Student: The target is AlpA, a phage transcriptional regulator from Chlorobiaceae, or possibly one domain of it: MMNVSRFYRLREIIGDRKQGIPGIVPISRAAWYAGIKEGRYPKPVKLSEKTSAWRASDIEMLVERLSKGLWNEQVEE

The starting binder is a nanobody: QVQLVESGGGVVQAGGSLRLSCAASGSISRGSVMAWYRQAPGNVRRLVAAIILLFSRKNYEDSVRGRFTISRDNAENTVSLQMNSLKPEDTAIYYCNVRRISLDGKPGSNSWGQGTQVTVSS

A model of the two together, with the target as the first chain:
Amino acid sequence: MMNVSRFYRLREIIGDRKQGIPGIVPISRAAWYAGIKEGRYPKPVKLSEKTSAWRASDIEMLVERLSKGLWNEQVEE
Amino acid sequence: QVQLVESGGGVVQAGGSLRLSCAASGSISRGSVMAWYRQAPGNVRRLVAAIILLFSRKNYEDSVRGRFTISRDNAENTVSLQMNSLKPEDTAIYYCNVRRISLDGKPGSNSWGQGTQVTVSS
């Protein structure tokens, strides 16, 4: 039996404005897949013949990498 | 647009504790970072603590490590800063911040609260 909590589906990643789902990295579907094609975002895995998802660890690694600059930023105003 | 409201500031004697809260209105993506900054008179605003909302990855400025704890309320867009063993040097206006991570080379967005005063008397 698969542990579904270890994977994210597309809507969980990019969100769904119409259904009020904020997503993890709210960008368009086209931008998400373009990033995958260019090697910037992780590729999905197939959970079944018609079900693709992303490993939670891959998505978390992406978010941590993208947030890295924020830890050293100083704000002057 | 996200609105942030801080609460929990005040005056406390050295060695005491305070708990700050920051409530966000509106939708925040789970990949966002929420943070506390502080600004003492005549100084720049500096990062105190931050948390990545997706999996609660936390980081702290060295001078507060072990004394301050940032945490997220599970069901709410609320982040707290528990401040223990307070020192006069911790006196500052504390600001809540939400930052969307940068994607595709574009800078992320920022939202700031109004700030809440923390004063630690010796």

Where do they meet?

Tutor: The target offers a loop from Gly23 to Ile27, Arg40 and Tyr41, a helical stretch from Glu60 to Trp71, and the tail beyond it. The nanobody uses all three CDR loops and some framework, numbered here sequentially along the chain. Every structure is a model, and each verdict on binding is a prediction drawn from a computed interface, not a measurement.

Student: In CDR2, the binder's Leu54 rests against the target's Ile24 and Glu60. What does Leu54 to Phe do?

Tutor: It is predicted to impair binding. The variant cannot be placed reliably, so its contacts are unknown, though a rigid ring may fit this spot poorly.

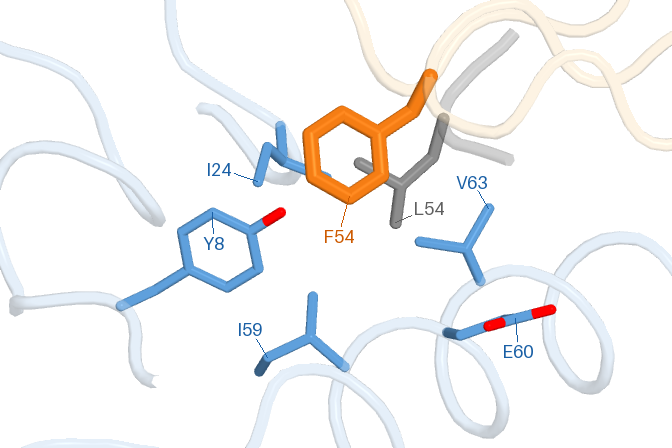
Leu54 to Phe near the target's Ile24, Glu60 and Val63, with the old side chain gray, the new one orange and target residues blue. Throughout, dashed lines are the polar contacts of just the one model drawn; the discussion ignores those that don't recur across predictions.

Student: Leu103 in CDR3 lies against the target's Val25, Ile27, Tyr41 and Leu66. How about Leu103 to Ile?

Tutor: Predicted binding is essentially unchanged. Isoleucine keeps Val25 and Ile27 but no longer reaches Tyr41 or Leu66, so this hydrophobic patch seems to tolerate either shape. The starting design remains the current lead.

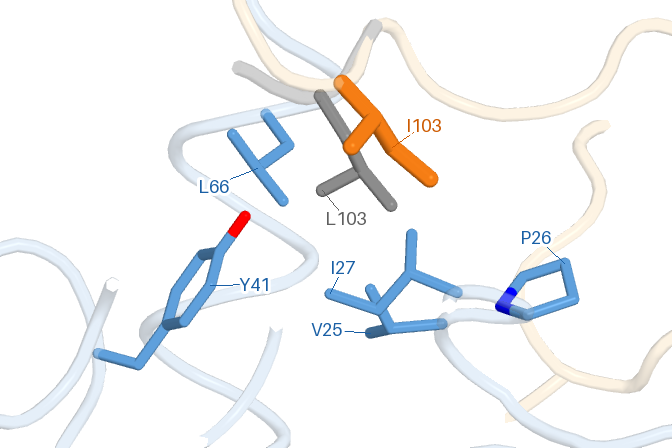
Leu103 to Ile beside the target's Val25, Ile27, Tyr41 and Leu66.

Student: Gly31 in CDR1 forms a backbone hydrogen bond with the target's Ile24. What about Gly31 to Glu?

Tutor: That is computed to be strongly unfavorable, and no dependable pose emerges. With the backbones so close, there may be little room for a side chain.

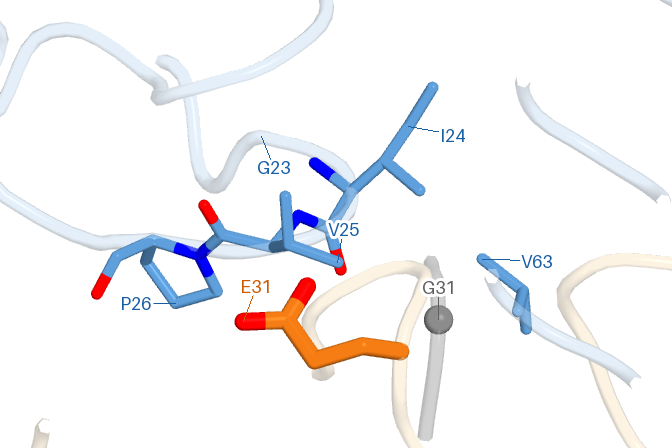
Gly31 to Glu, overlaid on the earlier design's pose, near the target's Ile24, Val25 and Val63.

Student: Phe55 in CDR2 leans on the target's Glu60. And if we take Phe55 to Thr?

Tutor: The mutation is predicted to improve binding, and this variant becomes the current lead. Threonine touches both Glu60 and Glu64 and hydrogen-bonds to Glu64. A small polar residue plausibly suits this acidic surface better than a bulky ring. Elsewhere, the binder's Ile52, Arg57 and Ile101 gain contacts, while its Ser29 leaves the target's Pro26 and its Arg30 loses a backbone bond to Gly23.

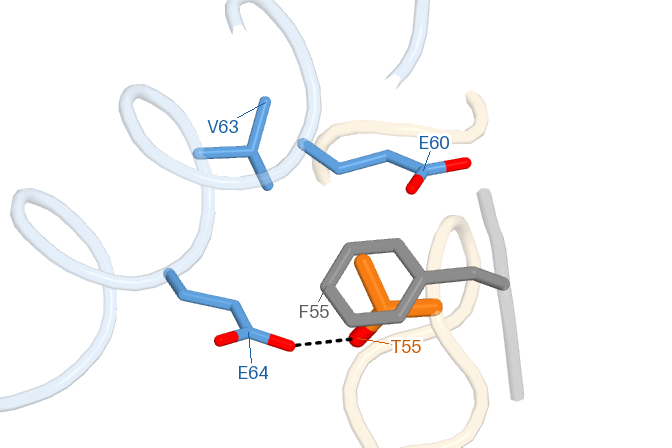
Phe55 to Thr beside the target's Glu60, Val63 and Glu64.

Student: With Thr55 touching those glutamates and bonded to Glu64, what happens with Thr55 to Lys?

Tutor: Binding is predicted to be impaired. Lysine forms a salt bridge with Glu60 but gives up Glu64, and the binder's Ile52 and Arg57 come away from the target's Trp71. An opposite charge apparently does not make up for the compact fit of threonine.

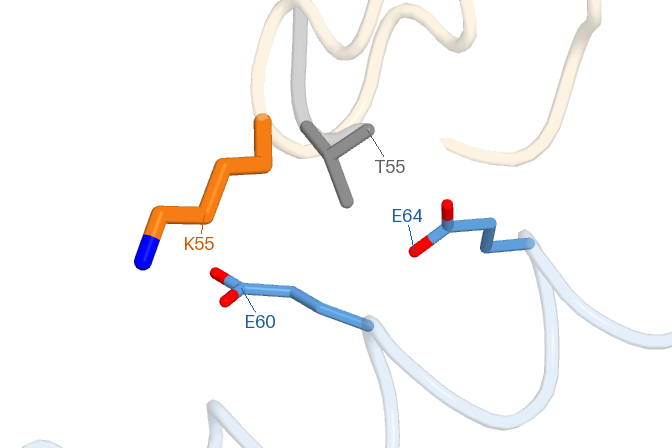
Thr55 to Lys with the target's Glu60 and Glu64.

Student: In the current lead, CDR3's Asp104 has a salt bridge to the target's Arg40. How does Asp104 to Asn fare?

Tutor: It is computed to be unfavorable. Asparagine only grazes Arg40 and Tyr41. Since it is nearly the same size as aspartate, the missing negative charge is the likely cause.

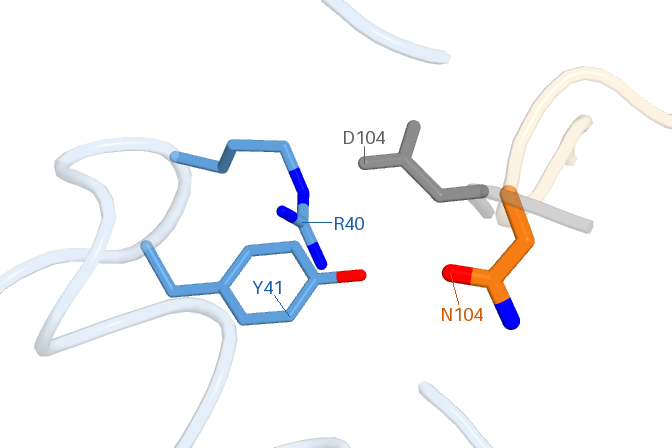
Asp104 to Asn near the target's Arg40 and Tyr41.

Student: And Asp104 to Tyr, replacing that same partner of Arg40?

Tutor: This too is predicted to impair binding. The tyrosine lies against Arg40, but the salt bridge is gone. Both replacements suggest that the arginine favors an acidic partner, so Asp104 stays.

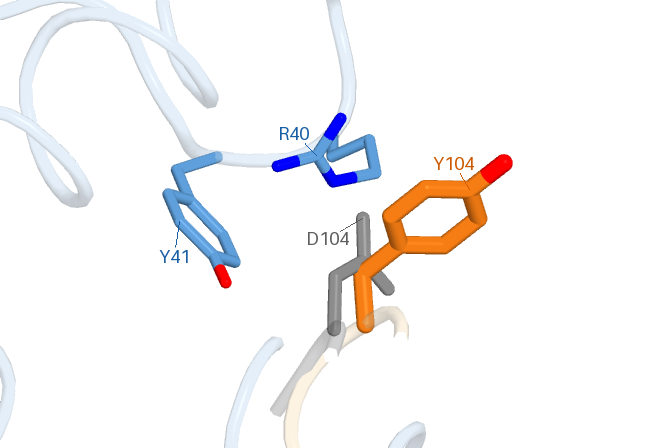
Asp104 to Tyr near the target's Arg40 and Tyr41.

Student: Back to the binder's Thr55, with its hydrogen bond to Glu64. What does Thr55 to Tyr give?

Tutor: A strongly unfavorable computed result. Tyrosine still touches Glu60 and hydrogen-bonds to Glu64, though it no longer packs against the latter. So the bond alone seems insufficient. Phenylalanine, lysine and tyrosine all trail threonine, which points to small size as part of its advantage.

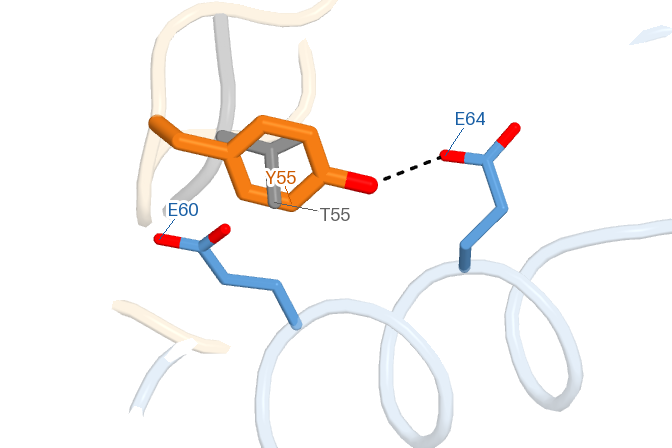
Thr55 to Tyr with the target's Glu60 and Glu64.

Student: What about Gly31 to Met, where the binder's backbone pairs with the target's Ile24?

Tutor: It is predicted to impair binding severely. Methionine touches Ile24 and Val25, but the backbone bond disappears, and the binder's Ile101 loses the target's Val25 and Val63. Even a hydrophobic side chain seems to wedge the surfaces apart.

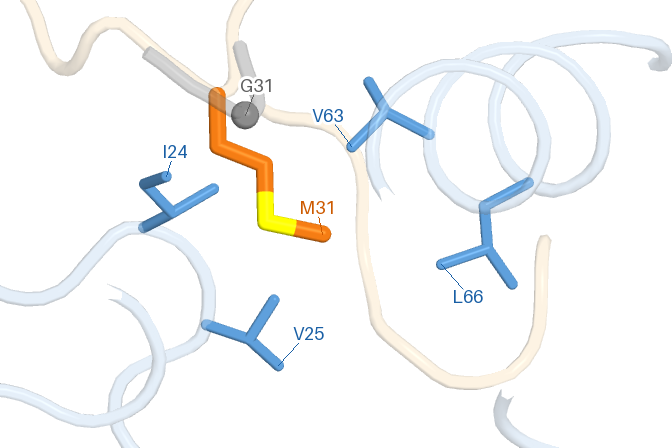
Gly31 to Met among the target's Ile24, Val25, Val63 and Leu66.

Student: Val33 in CDR1 contacts the target's Leu70. Does Val33 to Ile matter?

Tutor: It is computed to be about neutral and is not carried forward. Isoleucine keeps Leu70 and also reaches Ser67, while other contacts come and go across the interface. There appears to be room for the extra carbon, but little reward.

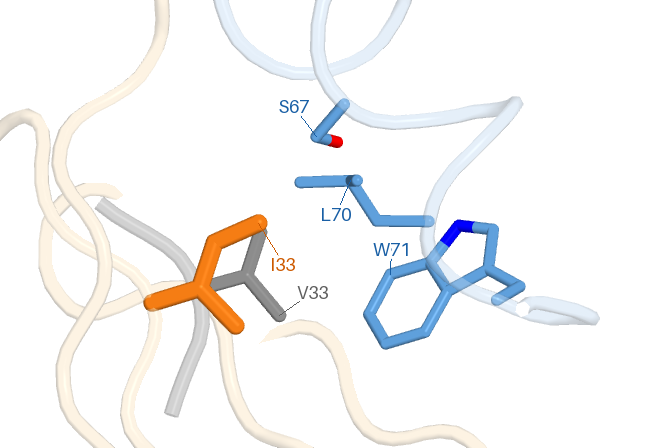
Val33 to Ile beside the target's Ser67, Leu70 and Trp71.

Student: Arg99 in CDR3 also lies on the target's Leu70. What comes of Arg99 to Asp?

Tutor: The change is computed to be unfavorable. Aspartate scarcely reaches Leu70, and the binder's Leu47 and Arg57 lose the target's Trp71. Arginine's long chain probably helps cover the leucine. Charge may matter too, since Arg99 pairs with the target's Glu73 in the starting model, but this mutation cannot separate the two effects.

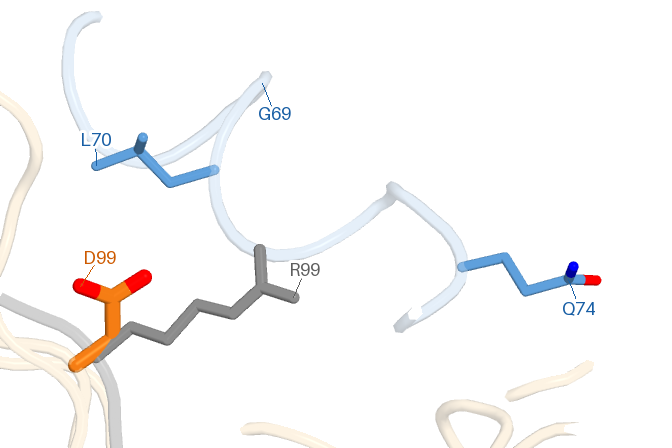
Arg99 to Asp near the target's Gly69, Leu70 and Gln74.

Student: How about Gly31 to Arg, at the binder's backbone bond to Ile24?

Tutor: Predicted binding is greatly impaired, and the pose is too uncertain to interpret. Acidic, hydrophobic and basic side chains all do badly here, so the likely problem is bulk, or a backbone shape that glycine adopts more easily.

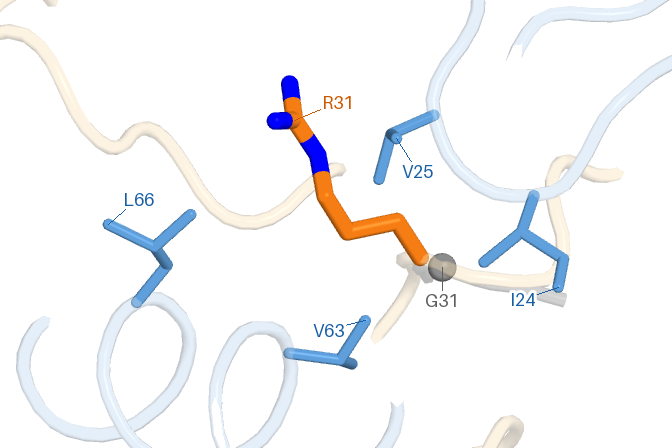
Gly31 to Arg, overlaid on the earlier design's pose, near the target's Ile24, Val25, Val63 and Leu66.

Student: CDR2's Arg57 touches the target's Trp71 and forms a salt bridge with Glu64. What about Arg57 to Phe?

Tutor: It is predicted to impair binding. The ring keeps Trp71 but loses Glu64 entirely. Arginine probably suits the spot because it can lie against the tryptophan while pairing with the acid.

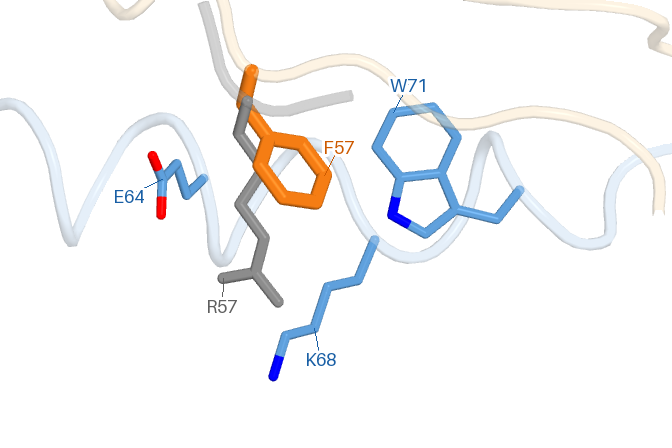
Arg57 to Phe near the target's Glu64, Lys68 and Trp71.

Student: In the current lead, CDR1's Ser29 hydrogen-bonds to the backbone of the target's Ile24. What does Ser29 to Leu do?

Tutor: It is computed to be favorable, so this variant, which retains Thr55, becomes the current lead. Leucine gives up the hydrogen bond but lies along Gly23, Ile24, Val25 and Pro26, and the binder's Arg30 regains its backbone bond to Gly23. Covering this nonpolar loop is probably worth more than the serine's bond.

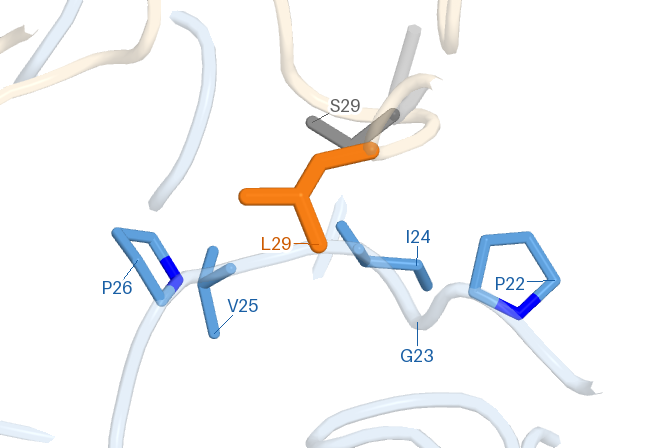
Ser29 to Leu along the target's Gly23, Ile24, Val25 and Pro26.

Student: The binder's Leu54 now touches the target's Ile24, Glu60 and Val63. How does Leu54 to Met compare?

Tutor: It is predicted to impair binding. Methionine keeps those neighbors and adds Tyr8 and Ile59, so the contacts do not explain the result. Given the phenylalanine variant, leucine's particular shape may fit best.

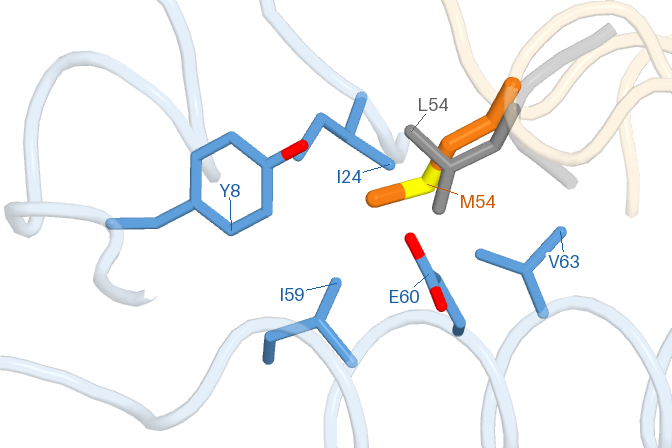
Leu54 to Met among the target's Tyr8, Ile24, Ile59, Glu60 and Val63.

Student: Ile101 in CDR3 sits against the target's Val25, Val63, Leu66 and Ser67. What about Ile101 to Tyr?

Tutor: The prediction shows no real change, and isoleucine stays. Tyrosine keeps Val25 and Leu66 and trades Val63 and Ser67 for Pro26, while the binder's Lys106 reaches Pro26 and Ile27. The gains and losses may simply cancel.

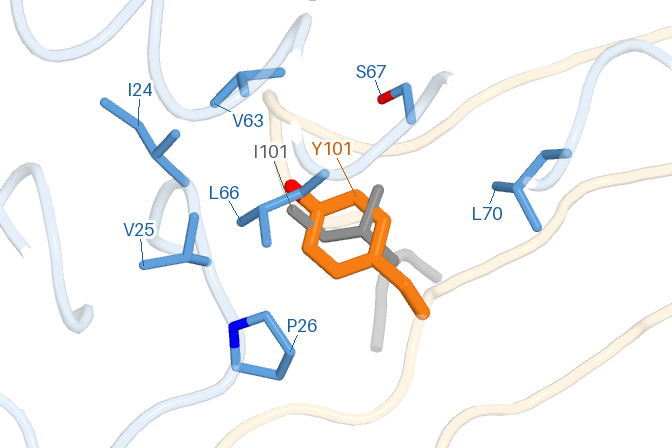
Ile101 to Tyr near the target's Val25, Pro26, Val63, Leu66 and Ser67.

Student: Which design comes out best overall?

Tutor: The one carrying Phe55 to Thr and Ser29 to Leu: QVQLVESGGGVVQAGGSLRLSCAASGSILRGSVMAWYRQAPGNVRRLVAAIILLTSRKNYEDSVRGRFTISRDNAENTVSLQMNSLKPEDTAIYYCNVRRISLDGKPGSNSWGQGTQVTVSS

It is predicted to bind much better than the starting design, although the modelled interface is only moderately confident.

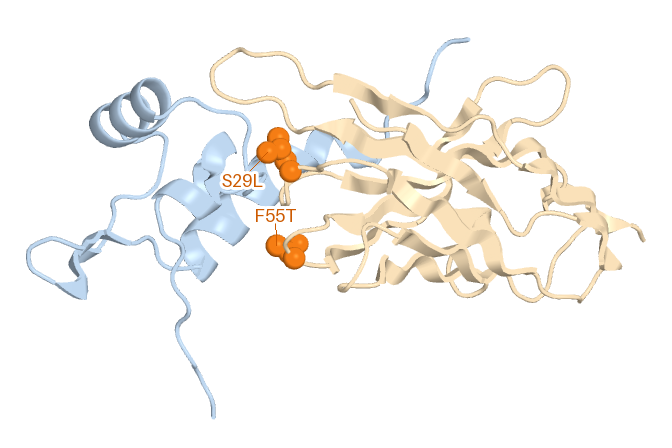
The final complex, with the target pale blue, the binder pale orange and the changed side chains, Leu29 and Thr55, as orange spheres.

Student: So what does this target want from a binder?

Tutor: The predictions favor hydrophobic cover with well-placed polar partners around it. Along the target's Gly23 to Pro26, they favor leucine at binder position 29 and close backbone pairing through Arg30 and Gly31. The binder's Leu54, Ile101 and Leu103 cover the nonpolar surface formed by the target's Ile24, Val25, Ile27, Val63 and Leu66. Position 54 prefers leucine to the alternatives tried, whereas 101 accepts tyrosine, and 103 and 33 accept isoleucine.

For the target's Glu60 and Glu64, the predictions favor a small hydrogen-bonding residue at binder position 55 and arginine at 57, which also touches Trp71. They favor the binder's Arg99 against Leu70 and Glu73, and its Asp104 opposite Arg40. Framework residues also meet the target's Trp71 and Val75, but their importance is untested.

They argue against large side chains at binder positions 31 and 55, and against removing the charges at 57 and 104 or reversing the one at 99. An added contact or salt bridge does not by itself mean better predicted binding.